Mutating a nanobody against a DUF3617 protein

The target is a DUF3617 domain-containing protein from Sphingomonadaceae, possibly a single domain of it: MLRALGAAMAMMAAVPAVQAAAPAPRLAKGLETGEWELRGRGEGGGARRLCVSSLSQLLQSRHAGHACKNFTVSDAANRLVVTYECGAAGNGRTDLRVETSRLVQIQSQGIADGAPFAFALEGRWIGACH

The starting nanobody, numbered sequentially along its chain rather than by an antibody scheme: QVQLQESGGGLVQAGGSLRLSCAASGSISSILTMGWYRQAPGKEREFVAGIFSNGFIVYADSVKGRFTISRDNAKNTVYLQMNSLKPEDTAVYYCAVWLRSRAPSPFASGKDFDYWGQGTQVTVSS

The predicted pose of the binder on its target:
């Protein structure tokens, strides 16, 4: 018969030790992270929502999910032009123009799946990701 | 309608050079991309090089550093300078164009070129 003598332990929710978390990331050029709507310009362009946490998601939208090398062509306050190379999956060039922290114009062109692509998107931040 | 006229193919020894030309005529104001594909016997057609109307250039990895694509806008002509040719470059080379009148969608499947030339044979002997 084991006797445990112990004071009642209050359940203290351990406040996790404060590790200084980096602030919620803003992307380069001051862009907001979160849910963005990407809308094709012109008739029949379509739209898609995307949870954006890295700039590559806006720069490589035709090659989403590919590991690509990124090369800066031009870097100005409200504009970023890159090329990117994804090996056998292709490559592209993206011109990102920043209107506000929540509004961008994207022009992208290149080759994917052995075929050329070229598109223009308007990206609008629309809230937190679900 | 776009018409494409290719020239410059032939027989060359390994290590040699050829220059292909493709002149476009017809309804050419909407051309987005001009480029080259090739097809070796028993193989699928593969992309070689392309040049966009804004001057952006794309190469297949297998030809990068050896082939150079260029465009003469006044003549609506695209060129493929092929240097350091290898036997595996032996193929029929096709000029191809893609028109900007098609509404682009980054969220749809890729799309073939709209017009193709008749092809020109390139044979690289060892």
């Amino acid at each position: 018969m084991l006797r445990a003598l112990g004071a009642a332990m209050a359940m203290m929710a351990a406040v996790p030790a404060v590790q200084a978390a980096a602030p919620a990331p803003r992307l380069a050029k001051g862009l907001e992270t979160g849910e963005w709507e990407l809308r094709g310009r012109g008739e029949g362009g379509g739209a898609r929502r995307l949870c954006v946490s890295s700039l590559s998601q806006l720069l490589q939208s035709r090659h989403a999910g590919h590991a690509c090398k990124n090369f800066t062509v031009s870097d100005a306050a409200n504009r970023l032009v890159v090329t990117y190379e994804c090996g056998a999956a292709g490559n592209g060039r993206t011109d990102l123009r920043v209107e506000t922290s929540r509004l961008v114009q994207i022009q992208s062109q290149g080759i994917a799946d052995g075929a050329p692509f070229a598109f223009a998107l308007e990206g609008r931040w629309i809230g937190a990701c679900h | 309608q776009v018409q494409l006229q290719e020239s410059g193919g032939g027989l060359v020894q390994a290590g040699g050079s050829l220059r292909l030309s493709c002149a476009a005529s017809g309804s050419i104001s909407s051309i987005l991309t001009m480029g080259w594909y090739r097809q070796a016997p028993g193989k699928e057609r593969e992309f070689v090089a392309g040049i966009f109307s804004n001057g952006f250039i794309v190469y297949a990895d297998s030809v990068k550093g050896r082939f150079t694509i260029s465009r003469d806008n006044a003549k609506n002509t695209v060129y493929l300078q092929m240097n350091s040719l290898k036997p595996e470059d032996t193929a029929v080379y096709y000029c191809a164009v893609w028109l900007r009148s098609r509404a682009p969608s980054p969220f749809a499947s890729g799309k073939d070129f709209d017009y193709w030339g008749q092809g020109t044979q390139v044979t690289v002997s060892s």

All structures and changes in binding described here are computed predictions, not measurements.

The first mutant, F52S + S105R + F107Y, is predicted to bind far worse than the starting design. Originally, the binder's Phe52 in CDR2 lies against target Gln109 and Gly110. In CDR3, Ser105 grazes target Gly45, while Phe107 rests on target Leu38, Ala47, Arg48 and Leu121. The mutant finds no reliable placement, and any of the three mutations could be responsible. The starting design stays.

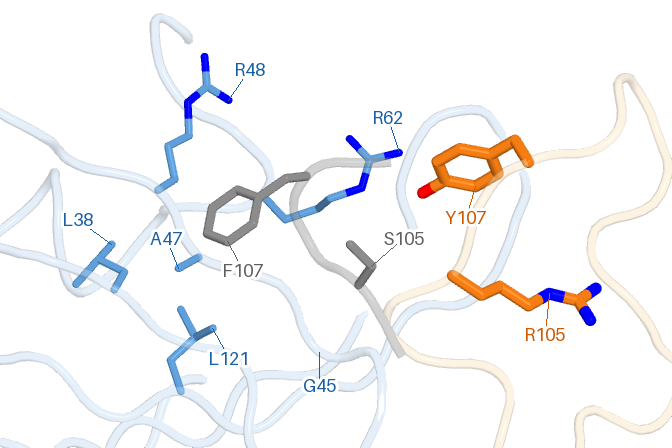
S105R and F107Y are overlaid on the earlier pose near target Leu38, Gly45, Arg48 and Leu121, with old side chains gray, new ones orange and target residues blue. The close-ups each come from a single predicted structure, whose polar contacts are dashed; only those that persist from model to model count as bonds in the text.

With F52H alone, predicted binding is greatly reduced, and the nanobody again cannot be placed with confidence. Histidine keeps a flat ring but is smaller and more polar than phenylalanine. Target Gly110 has no side chain, so the site may need a broad, nonpolar face to lie close to its backbone.

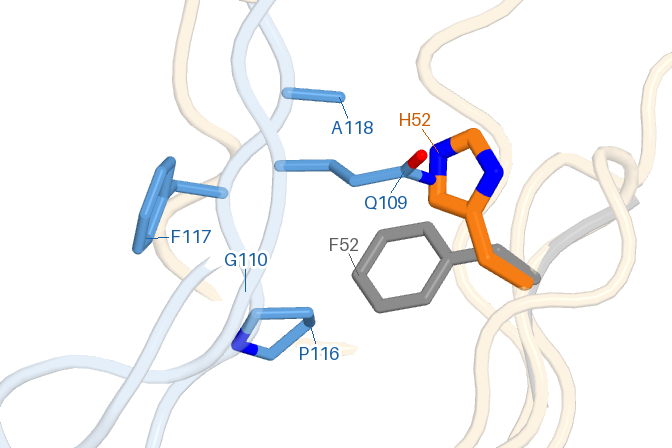
F52H is overlaid on the earlier pose beside target Gln109, Gly110 and Phe117.

S105D leaves predicted binding essentially unchanged. The binder's serine only brushes target Gly45, and the aspartate makes no consistent contact. This CDR3 position seems to accept a negative charge because little depends on the serine, but the mutation offers no gain and is not kept.

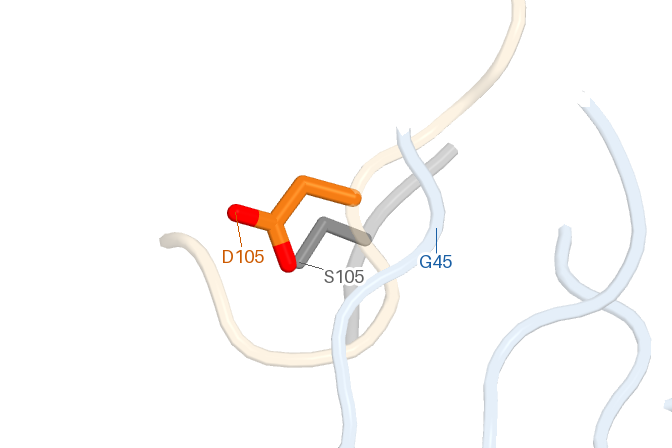
S105D is shown with target Gly45.

The modelled interface deteriorates sharply with F56W + P104F + F113L. In CDR2, Phe56 covers target Gly92, Arg93 and Gln109, whereas the larger tryptophan keeps only the last two. In CDR3, Pro104's packing against target Ala118 gives way to glancing contacts from phenylalanine, and leucine at 113 loses the hold on target Pro116. The binder's Trp98 also loses target Phe117. Packing thins in several places, so no one mutation can be blamed.

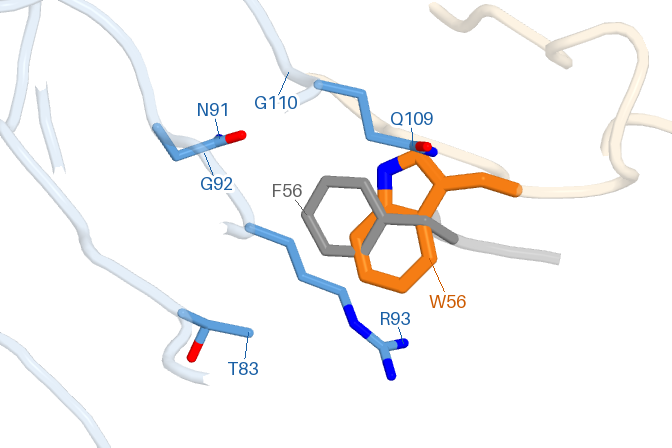
F56W is shown with target Gly92, Arg93, Gln109 and Gly110.

F52R + F56W + F107I is predicted to diminish binding severely. It replaces three phenylalanines that all lie against the target, two in CDR2 and one in CDR3, with a charged chain, a larger ring and a branched aliphatic group. No credible pose emerges, and their separate effects cannot be read.

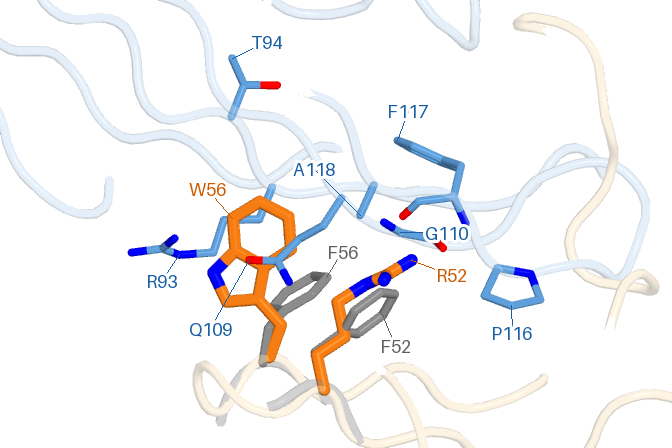
F52R and F56W are overlaid on the earlier pose near target Arg93, Gln109, Gly110 and Phe117.

The F52L mutant is predicted to bind much worse and has no dependable pose. Leucine preserves the nonpolar character of the binder's Phe52, so hydrophobicity alone is apparently not enough. Its forked side chain probably cannot reproduce the way a flat ring fits against target Gln109 and Gly110.

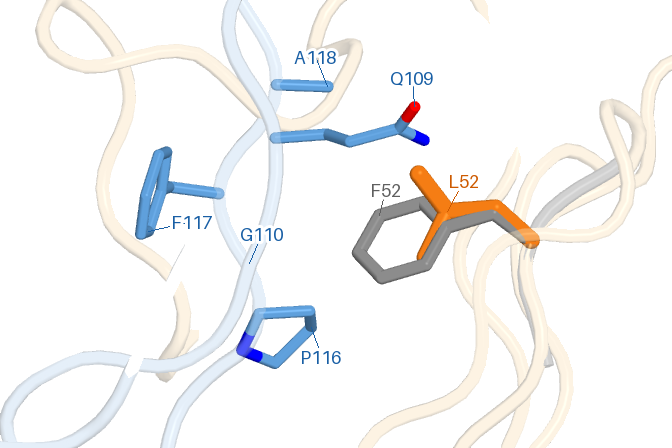
F52L is overlaid on the earlier pose next to target Gln109, Gly110 and Ala118.

L32Y, in CDR1, reduces predicted binding. The binder's leucine sits against target Ala118, and the tyrosine does the same, adding bulk and a hydroxyl without finding a new partner. The contacts do not explain the decline, and leucine is retained.

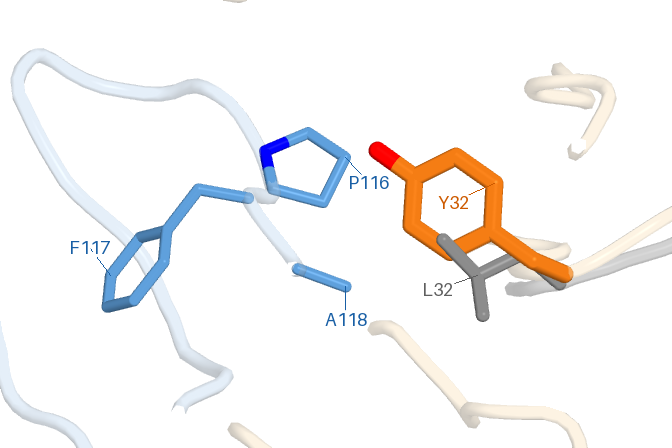
L32Y is shown beside target Pro116, Phe117 and Ala118.

For F52Q, predicted binding falls steeply. Glutamine could in principle hydrogen bond with target Gln109 or the nearby backbone, but no trustworthy pose forms. A flexible polar side chain seems a poor substitute for the rigid ring that covers target Gln109 and Gly110.

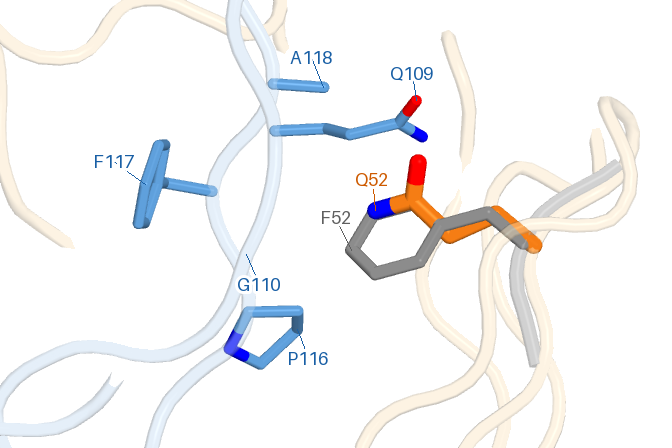
F52Q is overlaid on the earlier pose near target Gln109, Gly110 and Pro116.

F56D is predicted to bind far worse, with no well-defined placement on the target. The binder's Phe56 lies against target Arg93, which might make an acidic residue look attractive. However, the ring also covers target Gly92 and Gln109, and a short, charged aspartate cannot span that surface. The inference is that packing matters more here than a possible salt bridge.

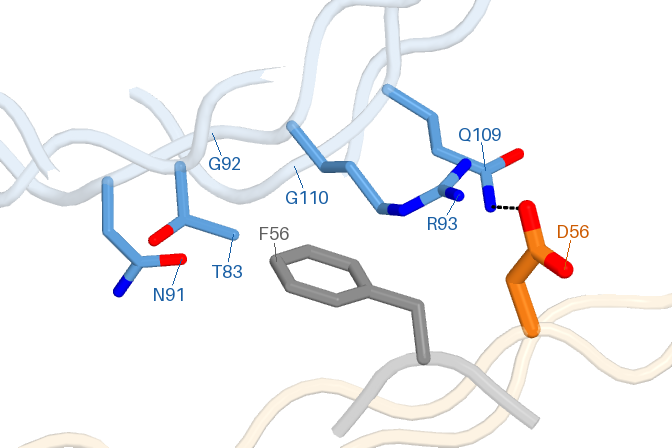
F56D is shown with target Gly92, Arg93 and Gln109.

With S105T, the modelled interface improves. Where the binder's serine merely skims target Gly45, threonine settles against target Gly46 and Leu121, although the binder's Val58 loses its contact with target Gly110. Threonine's extra methyl group plausibly supplies nonpolar contact that neither serine nor aspartate offers. This mutant becomes the best design so far, and the next mutants are built on it.

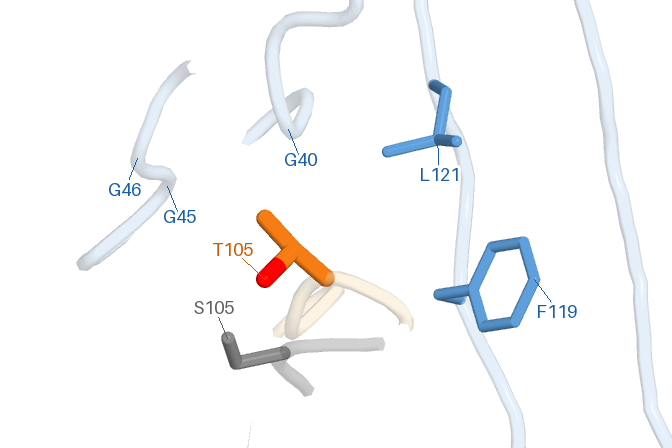
S105T is shown among target Gly45, Gly46, Phe119 and Leu121.

Adding F52I greatly diminishes predicted binding and leaves the pose uncertain. Isoleucine is nonpolar, like leucine, but branches right next to the backbone. Neither shape appears able to stand in for the binder's Phe52 ring on target Gln109 and Gly110.

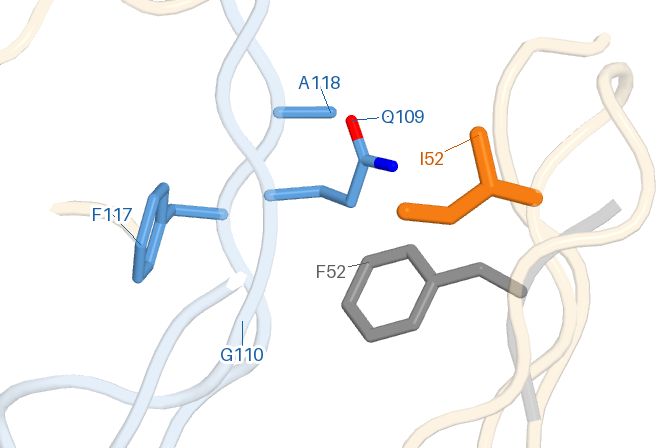
F52I is shown beside target Gln109, Gly110 and Phe117.

W98I + A103Q + P106Q, all in CDR3, is predicted to bind much worse than the best design so far. Before mutation, Trp98 spans target Pro116, Phe117 and Ala118, Ala103 lightly touches target Phe119, and Pro106 meets target Ser61, Arg62, Phe119 and Leu121. The mutant has no reliable pose. Losing the broad tryptophan ring is a plausible cause, but the two glutamines could also contribute.

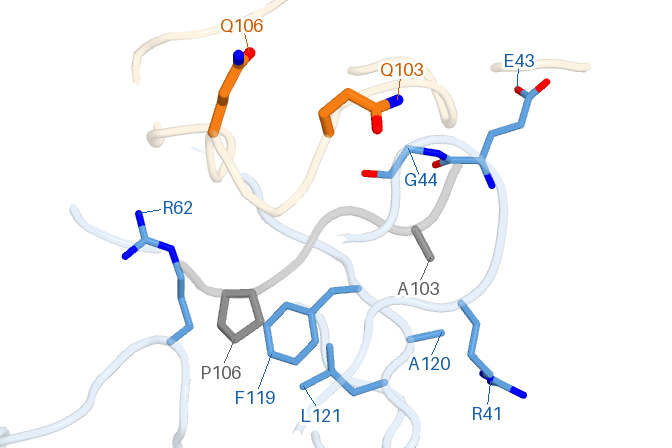
A103Q and P106Q are overlaid on the earlier pose near target Arg62, Phe119 and Leu121.

Predicted binding is heavily reduced by F56L + F107W + F113I. In the best design so far, Phe56 contacts target Thr83, Gly92, Arg93 and Gln109, Phe107 contacts target Leu38 and Arg48, and Phe113 contacts target Pro116. All three replacements are hydrophobic, yet the model cannot settle on a pose. Shape probably matters at one or more of these sites.

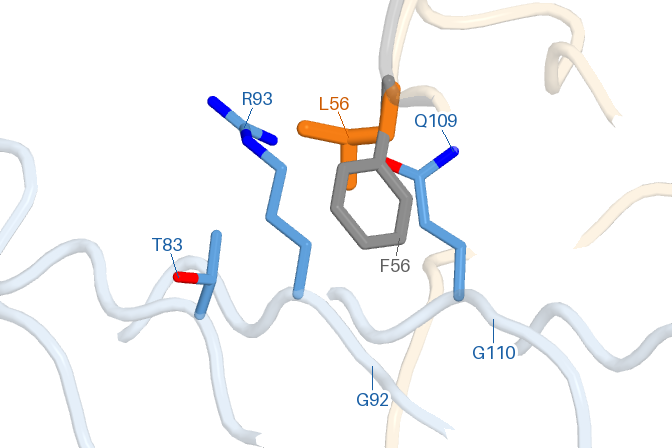
F56L is overlaid on the earlier pose among target Thr83, Gly92, Arg93 and Gln109.

F107L on its own is predicted to bind worse. The smaller leucine still reaches target Arg48 but no longer meets target Leu38, suggesting that the ring's reach is useful in this CDR3 arrangement. Contacts also change in CDR2, where Phe56 loses target Thr83 and Val58 trades target Asn91 for Gly110, so the cost may not be entirely local. Phe107 stays.

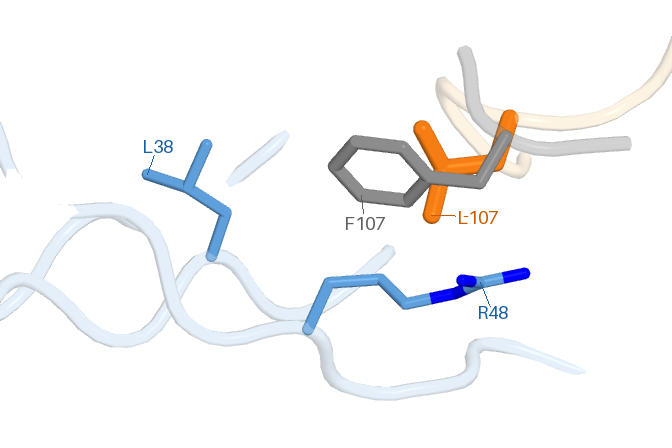
F107L is shown with target Leu38 and Arg48.

Under N54Q + F107R + A108S, the modelled interface deteriorates drastically and no convincing pose remains. The binder's Asn54 in CDR2 hydrogen bonds to target Gln109, a link that the longer glutamine may misalign. Arginine at 107 brings a positive charge to a site beside target Arg48, while Ala108 has only a faint contact with target Arg62 to lose. The first two look the likelier culprits, but neither is tested alone.

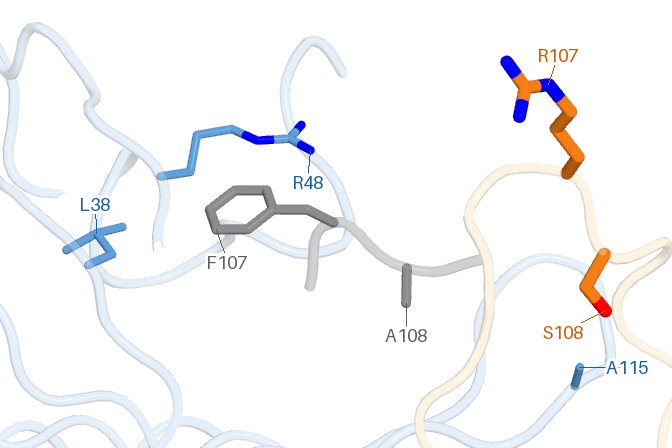
F107R and A108S are overlaid on the earlier pose with target Leu38, Arg48 and Ala115.

T33F + P104S + F113Y is predicted to boost binding. In CDR1, Thr33 scarcely reaches target Pro116, whereas phenylalanine presses against both Pro116 and Ile111, two nonpolar partners suited to a ring. In CDR3, Pro104 only skirts target Ala118, Phe119 and Ala120, but Ser104 forms a backbone-to-backbone hydrogen bond with Ala118. Replacing proline frees a backbone NH and loosens the chain, either of which could allow this bond. Tyr113 keeps the contact with target Pro116. The gain cannot be assigned to one mutation, and all three join S105T in the best design so far.

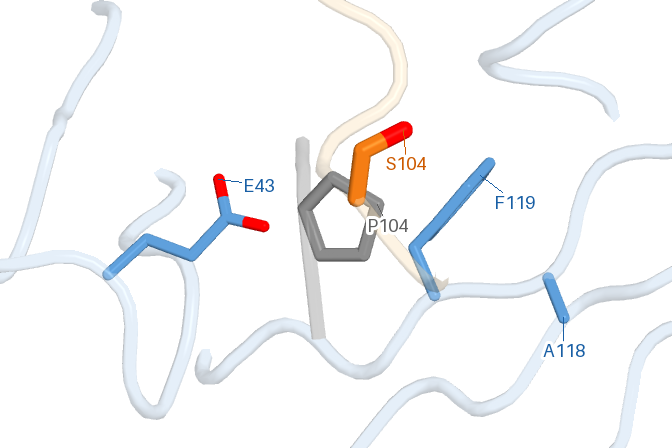
P104S is shown beside target Glu43, Ala118 and Phe119.

With F52Y, the design is predicted to bind far worse. The binder's tyrosine still lies against target Gln109 and Gly110, and it even adds hydrogen bonds to the backbone of target Gly110 and Phe117. These contacts do not account for the loss. Possibly the hydroxyl crowds a snug site, or burying it costs more than the bonds repay. Extra hydrogen bonds do not guarantee a better design, and Phe52 stays.

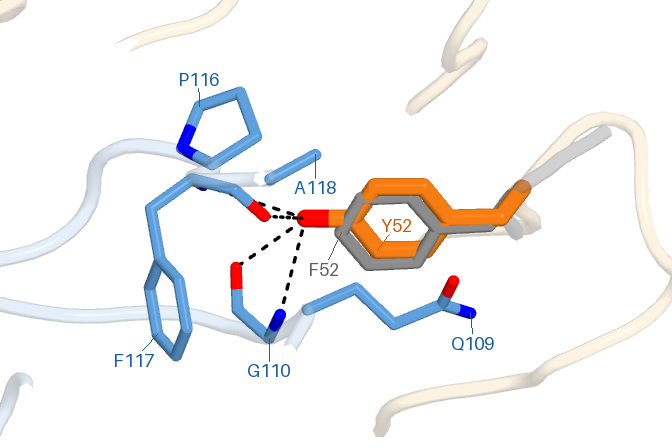
F52Y is shown with target Gln109, Gly110 and Phe117.

Predicted binding is improved by P106G, which is kept. The binder's Pro106 lies against target Ser61, Arg62, Phe119 and Leu121, whereas glycine only grazes target Ala118 and Phe119. The pose shifts, and the binder's Phe107 loses target Arg48. Lost contacts do not explain a gain, but swapping rigid proline for flexible glycine may let CDR3 relax and the nanobody seat itself more comfortably.

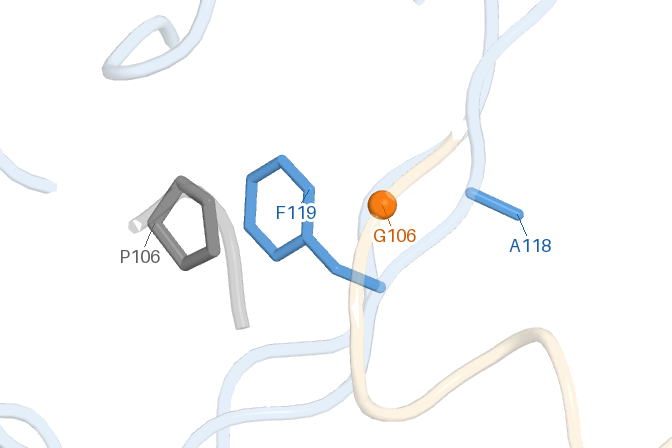
P106G is shown near target Ala118 and Phe119, with the old binder overlaid on the new pose.

The best design overall carries T33F + P104S + S105T + P106G + F113Y. It has a confidently modelled interface and is predicted to bind far better than the starting nanobody.

Its sequence is: QVQLQESGGGLVQAGGSLRLSCAASGSISSILFMGWYRQAPGKEREFVAGIFSNGFIVYADSVKGRFTISRDNAKNTVYLQMNSLKPEDTAVYYCAVWLRSRASTGFASGKDYDYWGQGTQVTVSS

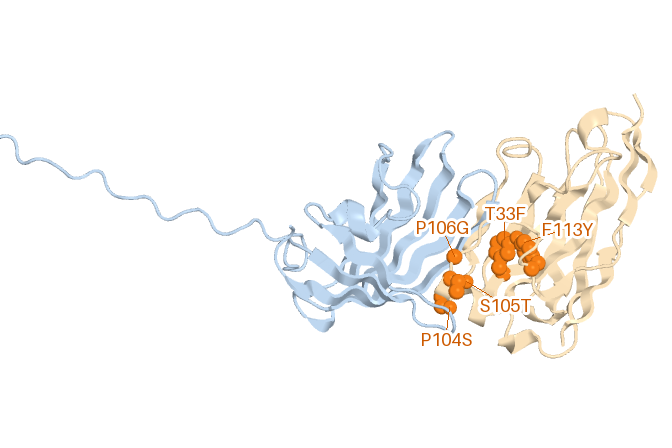
The whole final complex is shown with the target pale blue, the binder pale orange and the side chains that differ from the start as orange spheres.

The predictions favor a binder that lays aromatic and nonpolar side chains across the target's strands, around Gly92 and Arg93, Gln109 to Ile111, and Pro116 and Phe117. CDR2 carries much of this interface. Binder Phe52 and Phe56 both meet target Gln109, with Phe56 extending over Gly92 and Arg93. Binder Asn54 supplies an amide that hydrogen bonds to Gln109, and the compact Val58 covers target Gly110 and Ile111. Target Pro116 gathers three binder rings: Phe33, the framework's Phe47, which also meets Ile111, and Trp98, which also meets Phe117.

Position 52 is the clearest requirement: it needs phenylalanine, since histidine, leucine, glutamine, isoleucine and even tyrosine each bring a large predicted loss. The models also favor keeping Phe56, and argue against aspartate there, tyrosine at 32 and leucine at 107, though the last was tested before the pose shifted. Asn54 and Trp98 seem worth preserving for their contacts, but were changed only in combination.

The room for improvement lies mainly in CDR3, where the predictions favor small residues: threonine at 105, glycine at 106 and, as part of a combination, serine at 104. None is among the main contacts of the final pose, so their value may lie in letting the loop accommodate the target while the aromatic residues hold it.